# Nanobody design against an MvdD-like pre-ATP grasp domain

The target is the MvdD-like pre-ATP grasp domain-containing protein of Ruminococcus flavefaciens.

Target sequence: MSKILIITYSYDKTVDYIMKKFNHKADFFRFNVDLFSEYKVTISAVNWEIAHGNDTISKDTTTSIYYRKPAFPDTSEFEIEYRRMINSDILAIIYGLSQQLFQLLYGIQVQKQEN

Starting nanobody, numbered sequentially: EVQLVESGGGLVQPGGSLRLSCAASGRTSSINNMAWFRQAPGQEREFVAGINLNENLELYADSVRGRFTNSRDNSKNTLYLQMNSLRAEDTAVYYCAAFRTPNFLLAFRKDAVDYWGQGTLVTVSS

The predicted pose of the binder on its target:
């Protein structure tokens, strides 16, 4: 089953229009980055999966990725340093999804073989 | 100030399943990431699976992806590792690890662990 991953934000009206117009021709997975906490993201060096409710998309089922200008989640309840770290992780995940380079993230963990 | 106690290890046949538990106690509000590591005899301790306690983010070593699943209870004080389709190479002492850093993607290195458990032995043998 092939899907199109859309990396966007929840109030992106252009994506609303595209999905409504082409819903019968394409299977879309909408990843609203500003609502990051609604999704479950599972990562390994060779694969990734994003779930939203009963809907899922993975590296193996993704035929194309449509990148929009995603907005970050509201993190105002966290201290400023936590906000930076949360946003940094979100950016790295988006980069890995877009470039399909999660091997770099996993490889960082392996590089600590030198004491 | 944080203690981690693993349980659930044991002897199991290849293809079998086990569920490990890691109970966290003490000043657990400072913990943002948790993980399982394992160490086979004569080997370095290696990362198995990690979870972020604030977001729905999970990371798995490729050798266990699809077979092992992290989960936790609603209190966020107990981490579980469901291990399915066990193989002989999964035989190891399994350690729970906790991290104060909120950085998920850079956390899961053995030299960045803030708190270790004592370990629980898993033996997969026919």
């Amino acid at each position: 089953m092939s899907k199109i991953l859309i990396i966007t934000y929840s109030y992106d009206k252009t994506v609303d229009y595209i999905m409504k117009k082409f819903n019968h021709k394409a299977d879309f997975f909408r990843f609203n980055v500003d609502l990051f906490s609604e999704y479950k993201v599972t990562i390994s060096a060779v694969n990734w999966e994003i779930a939203h409710g009963n809907d899922t998309i993975s590296k193996d089922t993704t035929t194309s990725i449509y990148y929009r200008k995603p907005a970050f989640p509201d993190t105002s309840e966290f201290e400023i340093e936590y906000r930076r770290m949360i946003n940094s992780d979100i950016l790295a995940i988006i980069y890995g999804l877009s470039q399909q380079l999660f091997q770099l993230l996993y490889g960082i963990q392996v590089q600590k073989q030198e004491n | 100030e944080v203690q981690l106690v693993e349980s659930g290890g044991g002897l199991v046949q290849p293809g079998g399943s086990l569920r490990l538990s890691c109970a966290a106690s003490g000043r657990t509000s400072s913990i943002n990431n948790m993980a399982w590591f394992r160490q086979a005899p004569g080997q370095e301790r290696e990362f198995v699976a990690g979870i972020n306690l604030n977001e729905n983010l999970e990371l798995y070593a490729d050798s266990v992806r699809g077979r092992f699943t992290n989960s936790r209870d609603n209190s966020k004080n107990t981490l579980y590792l469901q291990m399915n389709s066990l193989r002989a190479e999964d035989t190891a002492v399994y350690y729970c690890a906790a991290f104060r850093t909120p950085n998920f993607l850079l956390a899961f290195r053995k030299d960045a662990v803030d708190y270790w458990g004592q370990g629980t032995l898993v033996t997969v043998s026919s």

All structures and binding effects described here are predicted by computation, not measured in a laboratory.

## 1. Glu55→Asn

Glu55→Asn is predicted to be neutral. In the nanobody's CDR2, either side chain rests against target Phe36, so removing the charge while staying polar seems to offer this aromatic neighbour nothing new. The starting design remains the template for further mutation.

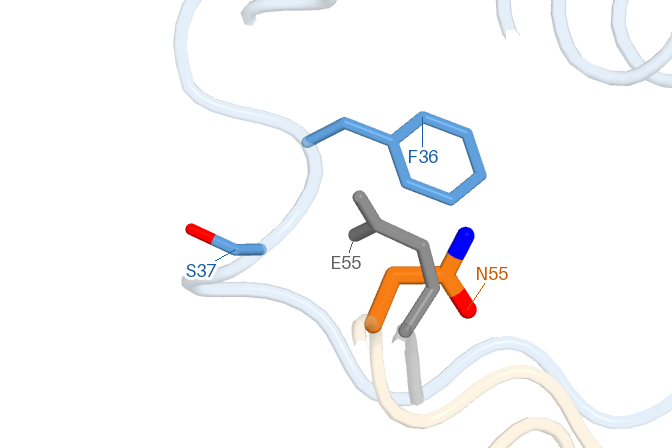
Glu55→Asn beside target Phe36 and Ser37, with the old side chain gray, the new one orange and target residues blue. The close-ups each come from a single predicted structure, whose polar contacts are dashed; the discussion ignores those that don't recur across predictions.

## 2. Leu57→Gly/Pro102→Leu/Leu105→Tyr

Leu57→Gly/Pro102→Leu/Leu105→Tyr comes out far behind in the prediction and is dropped. In the template, CDR2's Leu57 lies against target Phe36, Val41 and Ile93. In CDR3, Pro102 meets target Tyr82 and Met85, and Leu105 meets target Asp89 and Ala92. Disturbing three nonpolar contact residues together may be too much, but the mutant cannot be placed reliably and no single culprit emerges.

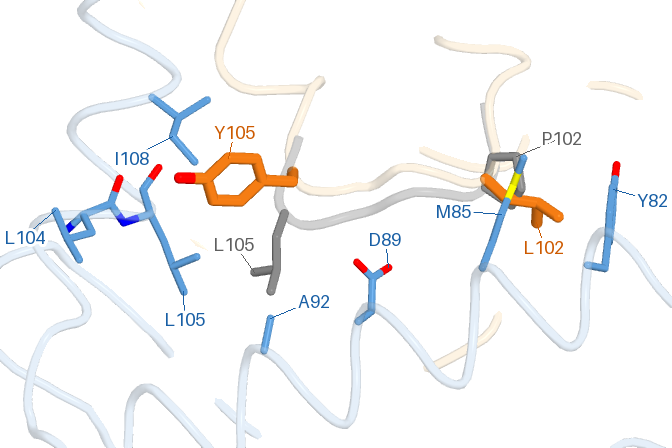
Leu105→Tyr and Pro102→Leu laid onto the template's pose, near target Tyr82, Met85, Asp89 and Ala92.

## 3. Asn56→Ser/Leu59→Lys/Leu105→Tyr

With Asn56→Ser/Leu59→Lys/Leu105→Tyr, the modelled interaction gets weaker, and the template stays. The nanobody's Asn56 originally hydrogen-bonds to the backbone of target Ser37, while its Leu59 covers target Ile43. Serine has less reach, and lysine brings charge to a nonpolar contact. Either could hurt, as could the tyrosine, but the mutant's binding geometry is too uncertain to tell.

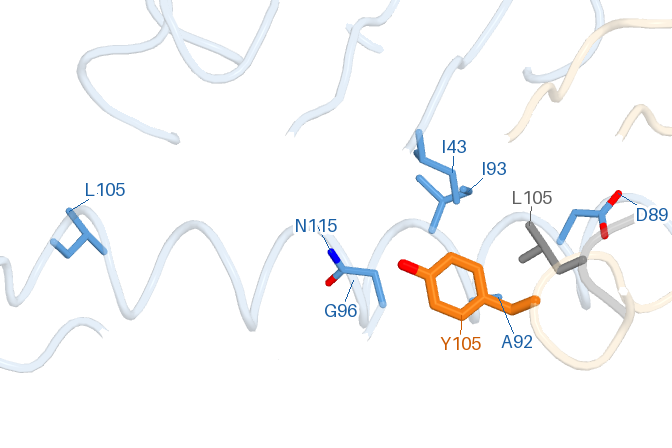
Leu105→Tyr with target Asp89, Ala92 and Ile93.

## 4. Leu57→Tyr

Leu57→Tyr is predicted to destabilize the complex severely and is discarded. No dependable pose results. The leucine's target neighbours, Phe36, Val41 and Ile93, are all hydrophobic, so tyrosine's length or its hydroxyl, which is costly to bury without a partner, may be a poor fit.

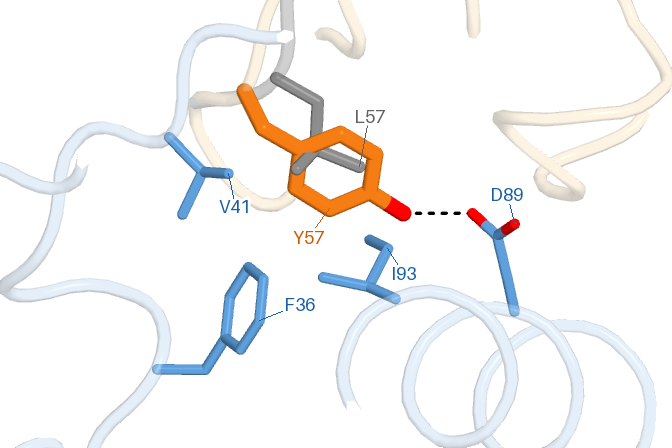
Leu57→Tyr among target Phe36, Val41 and Ile93.

## 5. Asn32→Lys/Asn56→Leu/Phe108→Leu

Asn32→Lys/Asn56→Leu/Phe108→Leu ranks level with the template, which is kept. In CDR1, Asn32 only grazes target Tyr82, and lysine finds no lasting partner. The nanobody's Leu56 trades the hydrogen bond to target Ser37 for simple packing but keeps its backbone bond to Val41, which may explain the tolerance. CDR3's residue 108 loses touch with target Gln109.

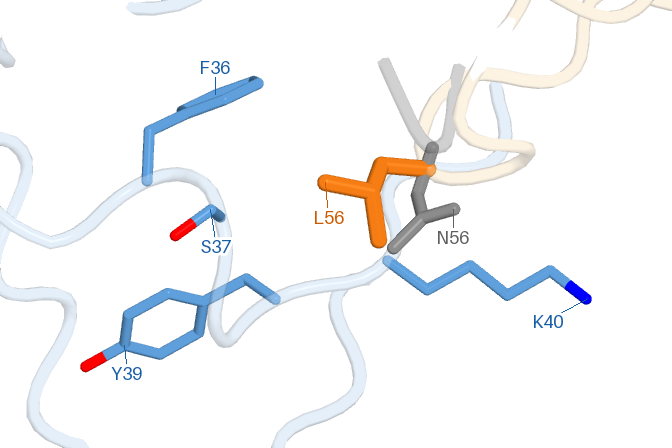
Asn56→Leu near target Phe36, Ser37, Tyr39 and Lys40.

## 6. Asn32→Tyr

Asn32→Tyr comes out far ahead in the prediction and becomes the template. Where asparagine hardly reaches the target, tyrosine settles against its Phe78 and Tyr82. A broad ring covering these aromatic side chains probably accounts for the gain. Meanwhile, the nanobody's Asn56 moves its hydrogen bond from the backbone of target Ser37 to that of Phe36.

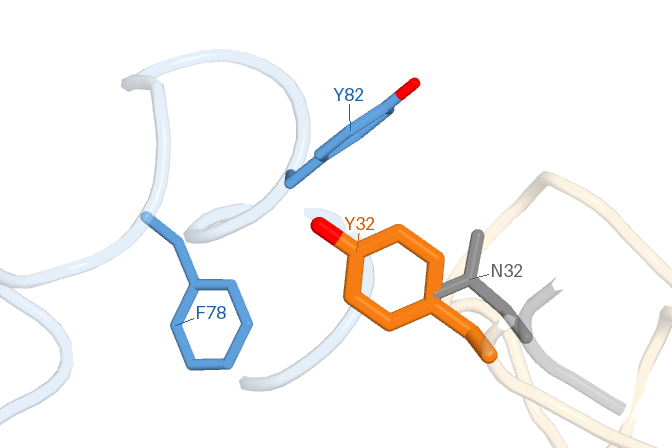
Asn32→Tyr with target Phe78 and Tyr82.

## 7. Tyr32→Asn/Ala107→Ser/Arg109→Leu

Tyr32→Asn/Ala107→Ser/Arg109→Leu is predicted to be deleterious, so Tyr32 stays. The reversion gives up target Phe78 and Tyr82. In CDR3, Ser107 brushes target Gln109, and Leu109 leans on that glutamine, whereas the arginine only skimmed Gln113. Given mutant 6, losing the ring is the likeliest cause, and the new contacts do not appear to compensate.

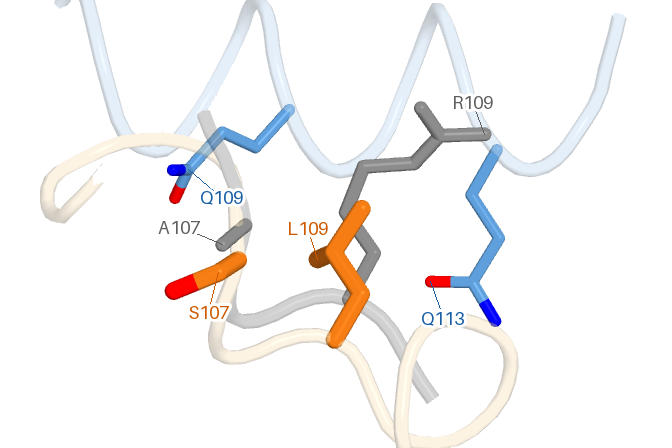
Arg109→Leu and Ala107→Ser near target Gln109 and Gln113.

## 8. Leu105→Trp

Leu105→Trp leaves predicted binding about unchanged and is not adopted. The leucine lies against target Asp89, Ala92 and Ile93, with its backbone hydrogen-bonded to Asp89. Tryptophan keeps only Ala92 and reaches target Tyr95 and Leu101 instead. The nanobody shifts, and its Asn52 takes up a hydrogen bond to Asp89. The extra bulk seems to exchange one set of contacts for a comparable one.

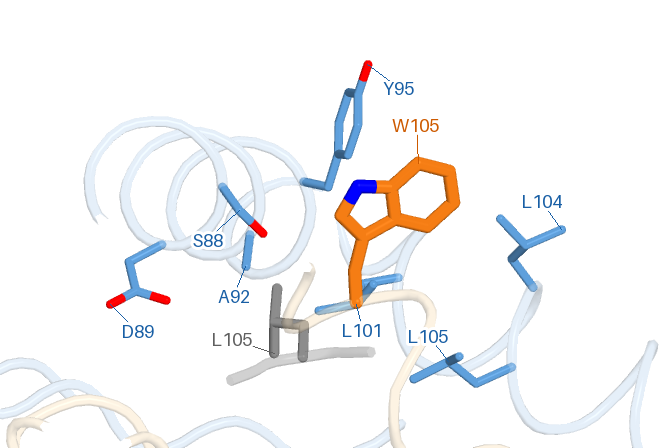
Leu105→Trp with target Asp89, Ala92, Tyr95 and Leu101.

## 9. Tyr32→Ile/Leu57→Tyr/Arg109→Glu

Tyr32→Ile/Leu57→Tyr/Arg109→Glu ranks far lower and is set aside, with no trustworthy pose to inspect. It removes the ring facing target Phe78 and Tyr82 and reverses a charge at the interface's fringe. Tyrosine at nanobody position 57 was very damaging alone in mutant 4 and could suffice here, so little is learned about the other mutations.

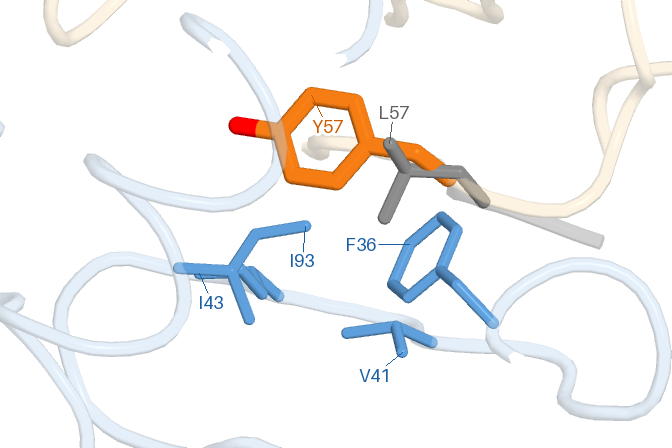
Leu57→Tyr with target Phe36, Val41, Ile43 and Ile93.

## 10. Asn103→His

The prediction for Asn103→His is neutral, leaving the template in place. This CDR3 residue keeps its contact with target Met85 and adds a hydrogen bond to Asp89. However, the nanobody's Tyr32 loses target Tyr82 and its Pro102 loses Met85, which may cancel any benefit.

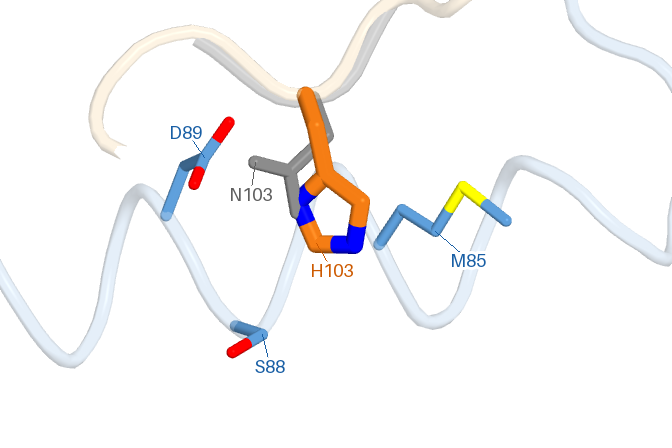
Asn103→His near target Met85, Ser88 and Asp89.

## 11. Glu55→Phe

Glu55→Phe is predicted to stabilize the complex and is carried forward. In this template the glutamate only brushes target Lys40, whereas phenylalanine nestles among target Phe36, Pro73, Phe78 and Ile86. The nanobody's Asn54 also gains Phe78, though its Tyr32 loses Tyr82. Since asparagine made no difference in mutant 1, the gain likely comes from filling a hydrophobic patch more than from shedding the charge.

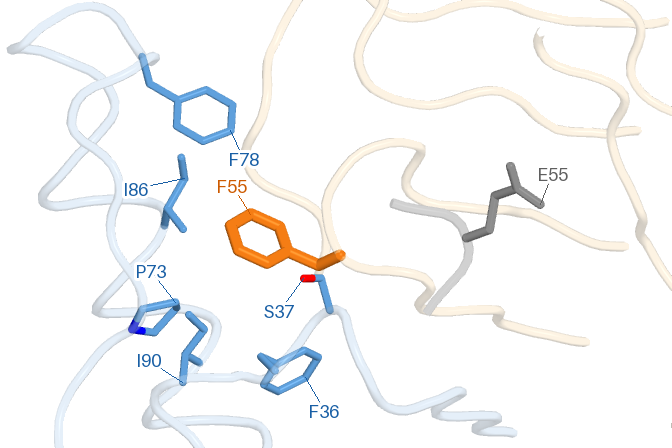
Glu55→Phe, with the old binder laid onto the new pose, among target Phe36, Pro73, Phe78 and Ile86.

## 12. Leu57→Phe

Leu57→Phe ranks about the same, and leucine is retained. The ring keeps target Val41 and Ile93 and exchanges Phe36 for Ile43. Its tolerance suggests that the hydroxyl, more than the ring, is tyrosine's problem at this position, although tyrosine was modelled on earlier templates.

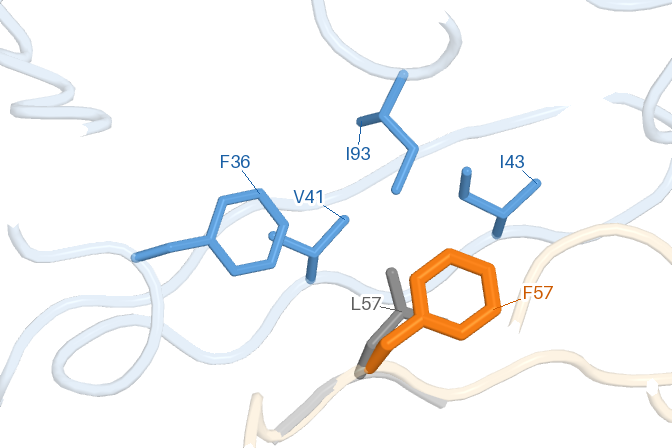
Leu57→Phe with target Phe36, Val41, Ile43 and Ile93.

## 13. Leu59→Tyr

Leu59→Tyr weakens the modelled interaction and is not kept. In the template this CDR2 leucine touches target Tyr106; the new ring lies on Ile43 instead. Nearby, the nanobody's Asn56 leaves target Tyr39 and bonds to the backbone of Ser37. These exchanges do not clearly explain the loss, though a compact nonpolar side chain may fit better here.

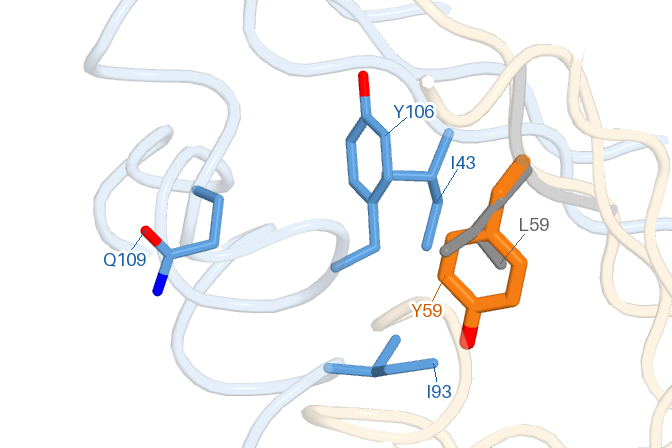
Leu59→Tyr near target Ile43, Ile93 and Tyr106.

## 14. Tyr32→Phe/Pro102→Ser/Leu105→Thr

For Tyr32→Phe/Pro102→Ser/Leu105→Thr, the predicted effect is strongly deleterious, and the template holds. The nanobody shifts, and its residue 32 moves from target Phe78 to Tyr82. Its Pro102 sits firmly against target Phe78, Tyr82 and Ile86, whereas serine makes only glancing contacts. Its Thr105 abandons target Asp89, Ala92 and Ile93 for the target's own Leu105. Small polar residues plausibly cover this helical face poorly, but the mutations' separate effects are unresolved.

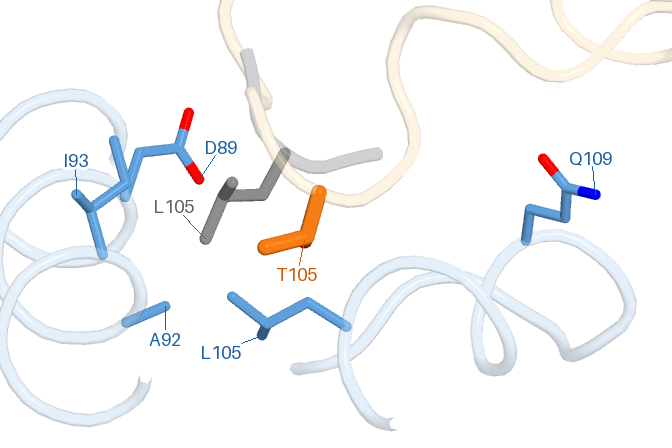
Leu105→Thr with target Asp89, Ala92, Ile93 and Leu105.

## 15. Leu106→Ile

Leu106→Ile has no appreciable effect in the prediction and is left out. This CDR3 leucine just skims target Ile108, and isoleucine makes no persistent contact. With so little at stake, the side chain's branching seems unimportant.

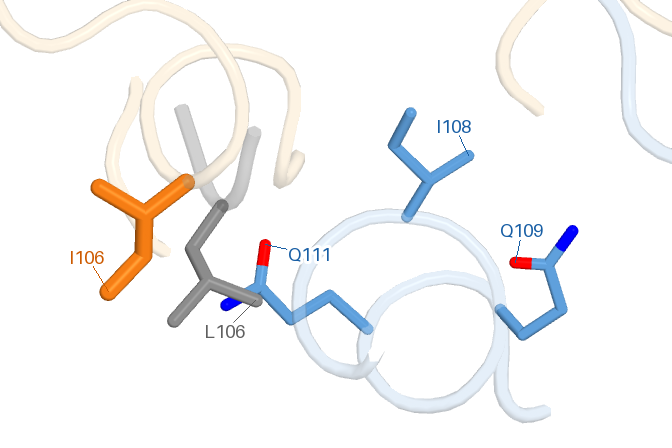
Leu106→Ile near target Ile108, Gln109 and Gln111.

## 16. Asn56→Gln/Asn103→Arg/Phe108→His

Asn56→Gln/Asn103→Arg/Phe108→His ranks higher and becomes the template. The nanobody's Gln56 hydrogen-bonds to the backbone of target Ser37 instead of Tyr39, while still lying against Tyr39 and Lys40. Its Arg103 keeps target Met85 and adds a salt bridge to Asp89. Its His108 reaches target Tyr106, where phenylalanine had no stable partner.

The pose also shifts, restoring the contact between the nanobody's Tyr32 and target Tyr82. Pairing a positive charge with Asp89 is an appealing explanation, but no mutation here can be credited alone.

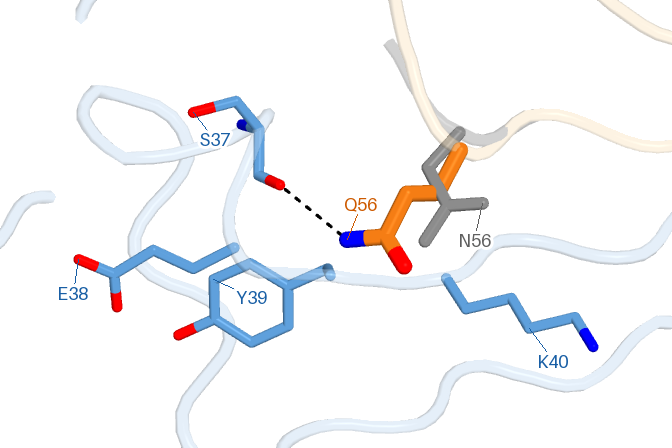
Asn56→Gln beside target Ser37, Glu38, Tyr39 and Lys40.

## 17. Tyr32→Phe

Tyr32→Phe is predicted to be neutral, so tyrosine remains. Both rings contact target Phe78 and Tyr82, suggesting that the aromatic surface matters and the hydroxyl is dispensable. This also points toward the CDR3 mutations as the source of mutant 14's loss.

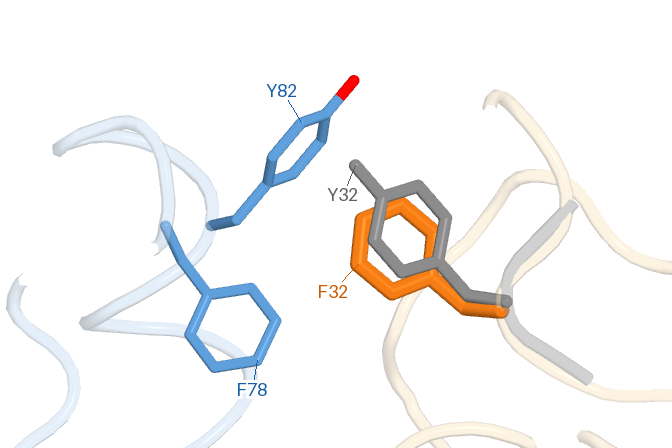
Tyr32→Phe with target Phe78 and Tyr82.

## 18. Asn54→Gly/Phe55→Gly/Asp111→Ser

Asn54→Gly/Phe55→Gly/Asp111→Ser falls far behind in the prediction and is discarded. The nanobody's residue 54 loses target Phe78, and residue 55 gives up Phe36, Ser37, Phe78 and Ile86, gaining just a backbone hydrogen bond to Lys40. Its residue 111 has no lasting contact either way. The pose moves, and its Gln56 loses target Ser37, Tyr39 and Lys40. Adjacent glycines probably both uncover the hydrophobic patch and loosen CDR2.

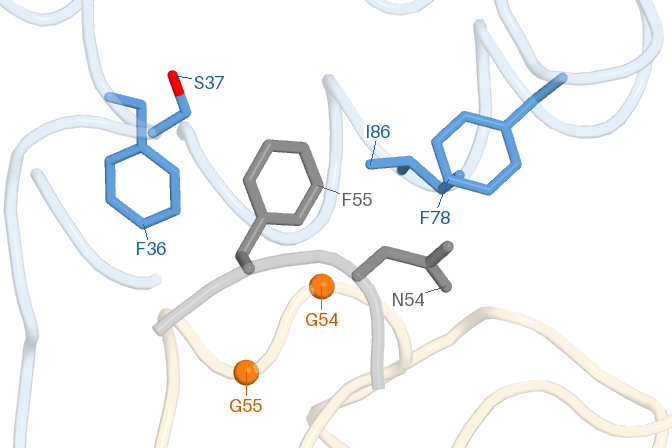
Phe55→Gly and Asn54→Gly near target Phe36, Ser37, Phe78 and Ile86.

## What the predictions favor on this target

The best design is mutant 16, carrying Asn32→Tyr/Glu55→Phe/Asn56→Gln/Asn103→Arg/Phe108→His. It ranks far higher than the starting nanobody, and its interface is modelled with confidence.

Final sequence: EVQLVESGGGLVQPGGSLRLSCAASGRTSSIYNMAWFRQAPGQEREFVAGINLNFQLELYADSVRGRFTNSRDNSKNTLYLQMNSLRAEDTAVYYCAAFRTPRFLLAHRKDAVDYWGQGTLVTVSS

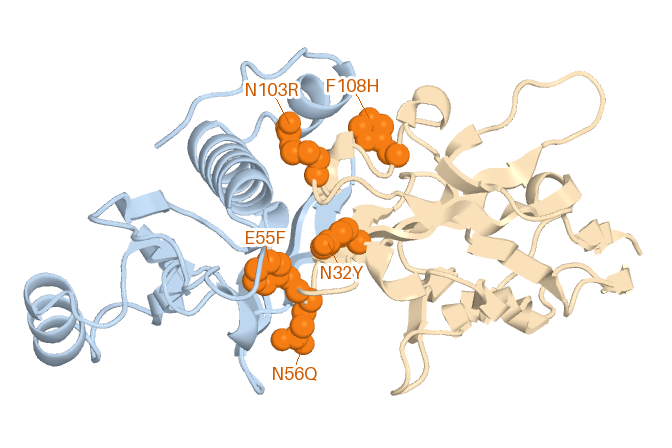
The final complex, with the target pale blue, the binder pale orange and side chains that differ from the start as orange spheres.

The modelled interface rests on backbone pairing between the nanobody's residues 56, 58 and 60 and the target strand at Val41 and Ile43. Alongside it, the nanobody's Glu58 forms a salt bridge with target Lys40, and its framework Asp62 hydrogen-bonds to target Ser44 and Ala45. Residues 58, 60 and 62 were never varied, so their side-chain preferences remain open.

The clearest predicted gains come from aromatic rings on the nanobody: tyrosine or phenylalanine at 32 against target Phe78 and Tyr82, and phenylalanine at 55 against target Phe36, Phe78 and Ile86. The predictions also favor leucine or phenylalanine at 57, facing target Val41 and Ile93, and leucine at 59.

In CDR3, they support keeping Pro102 and a sizeable nonpolar residue at 105 along the target helix from Tyr82 to Ile93. Arg103 opposite target Asp89 is favored only as a set with Gln56 and His108.

The mutations predicted to be worth avoiding are tyrosine at nanobody position 57 or 59 and, on evidence from combined mutants, glycines at 54 and 55 or small polar residues at 102 and 105.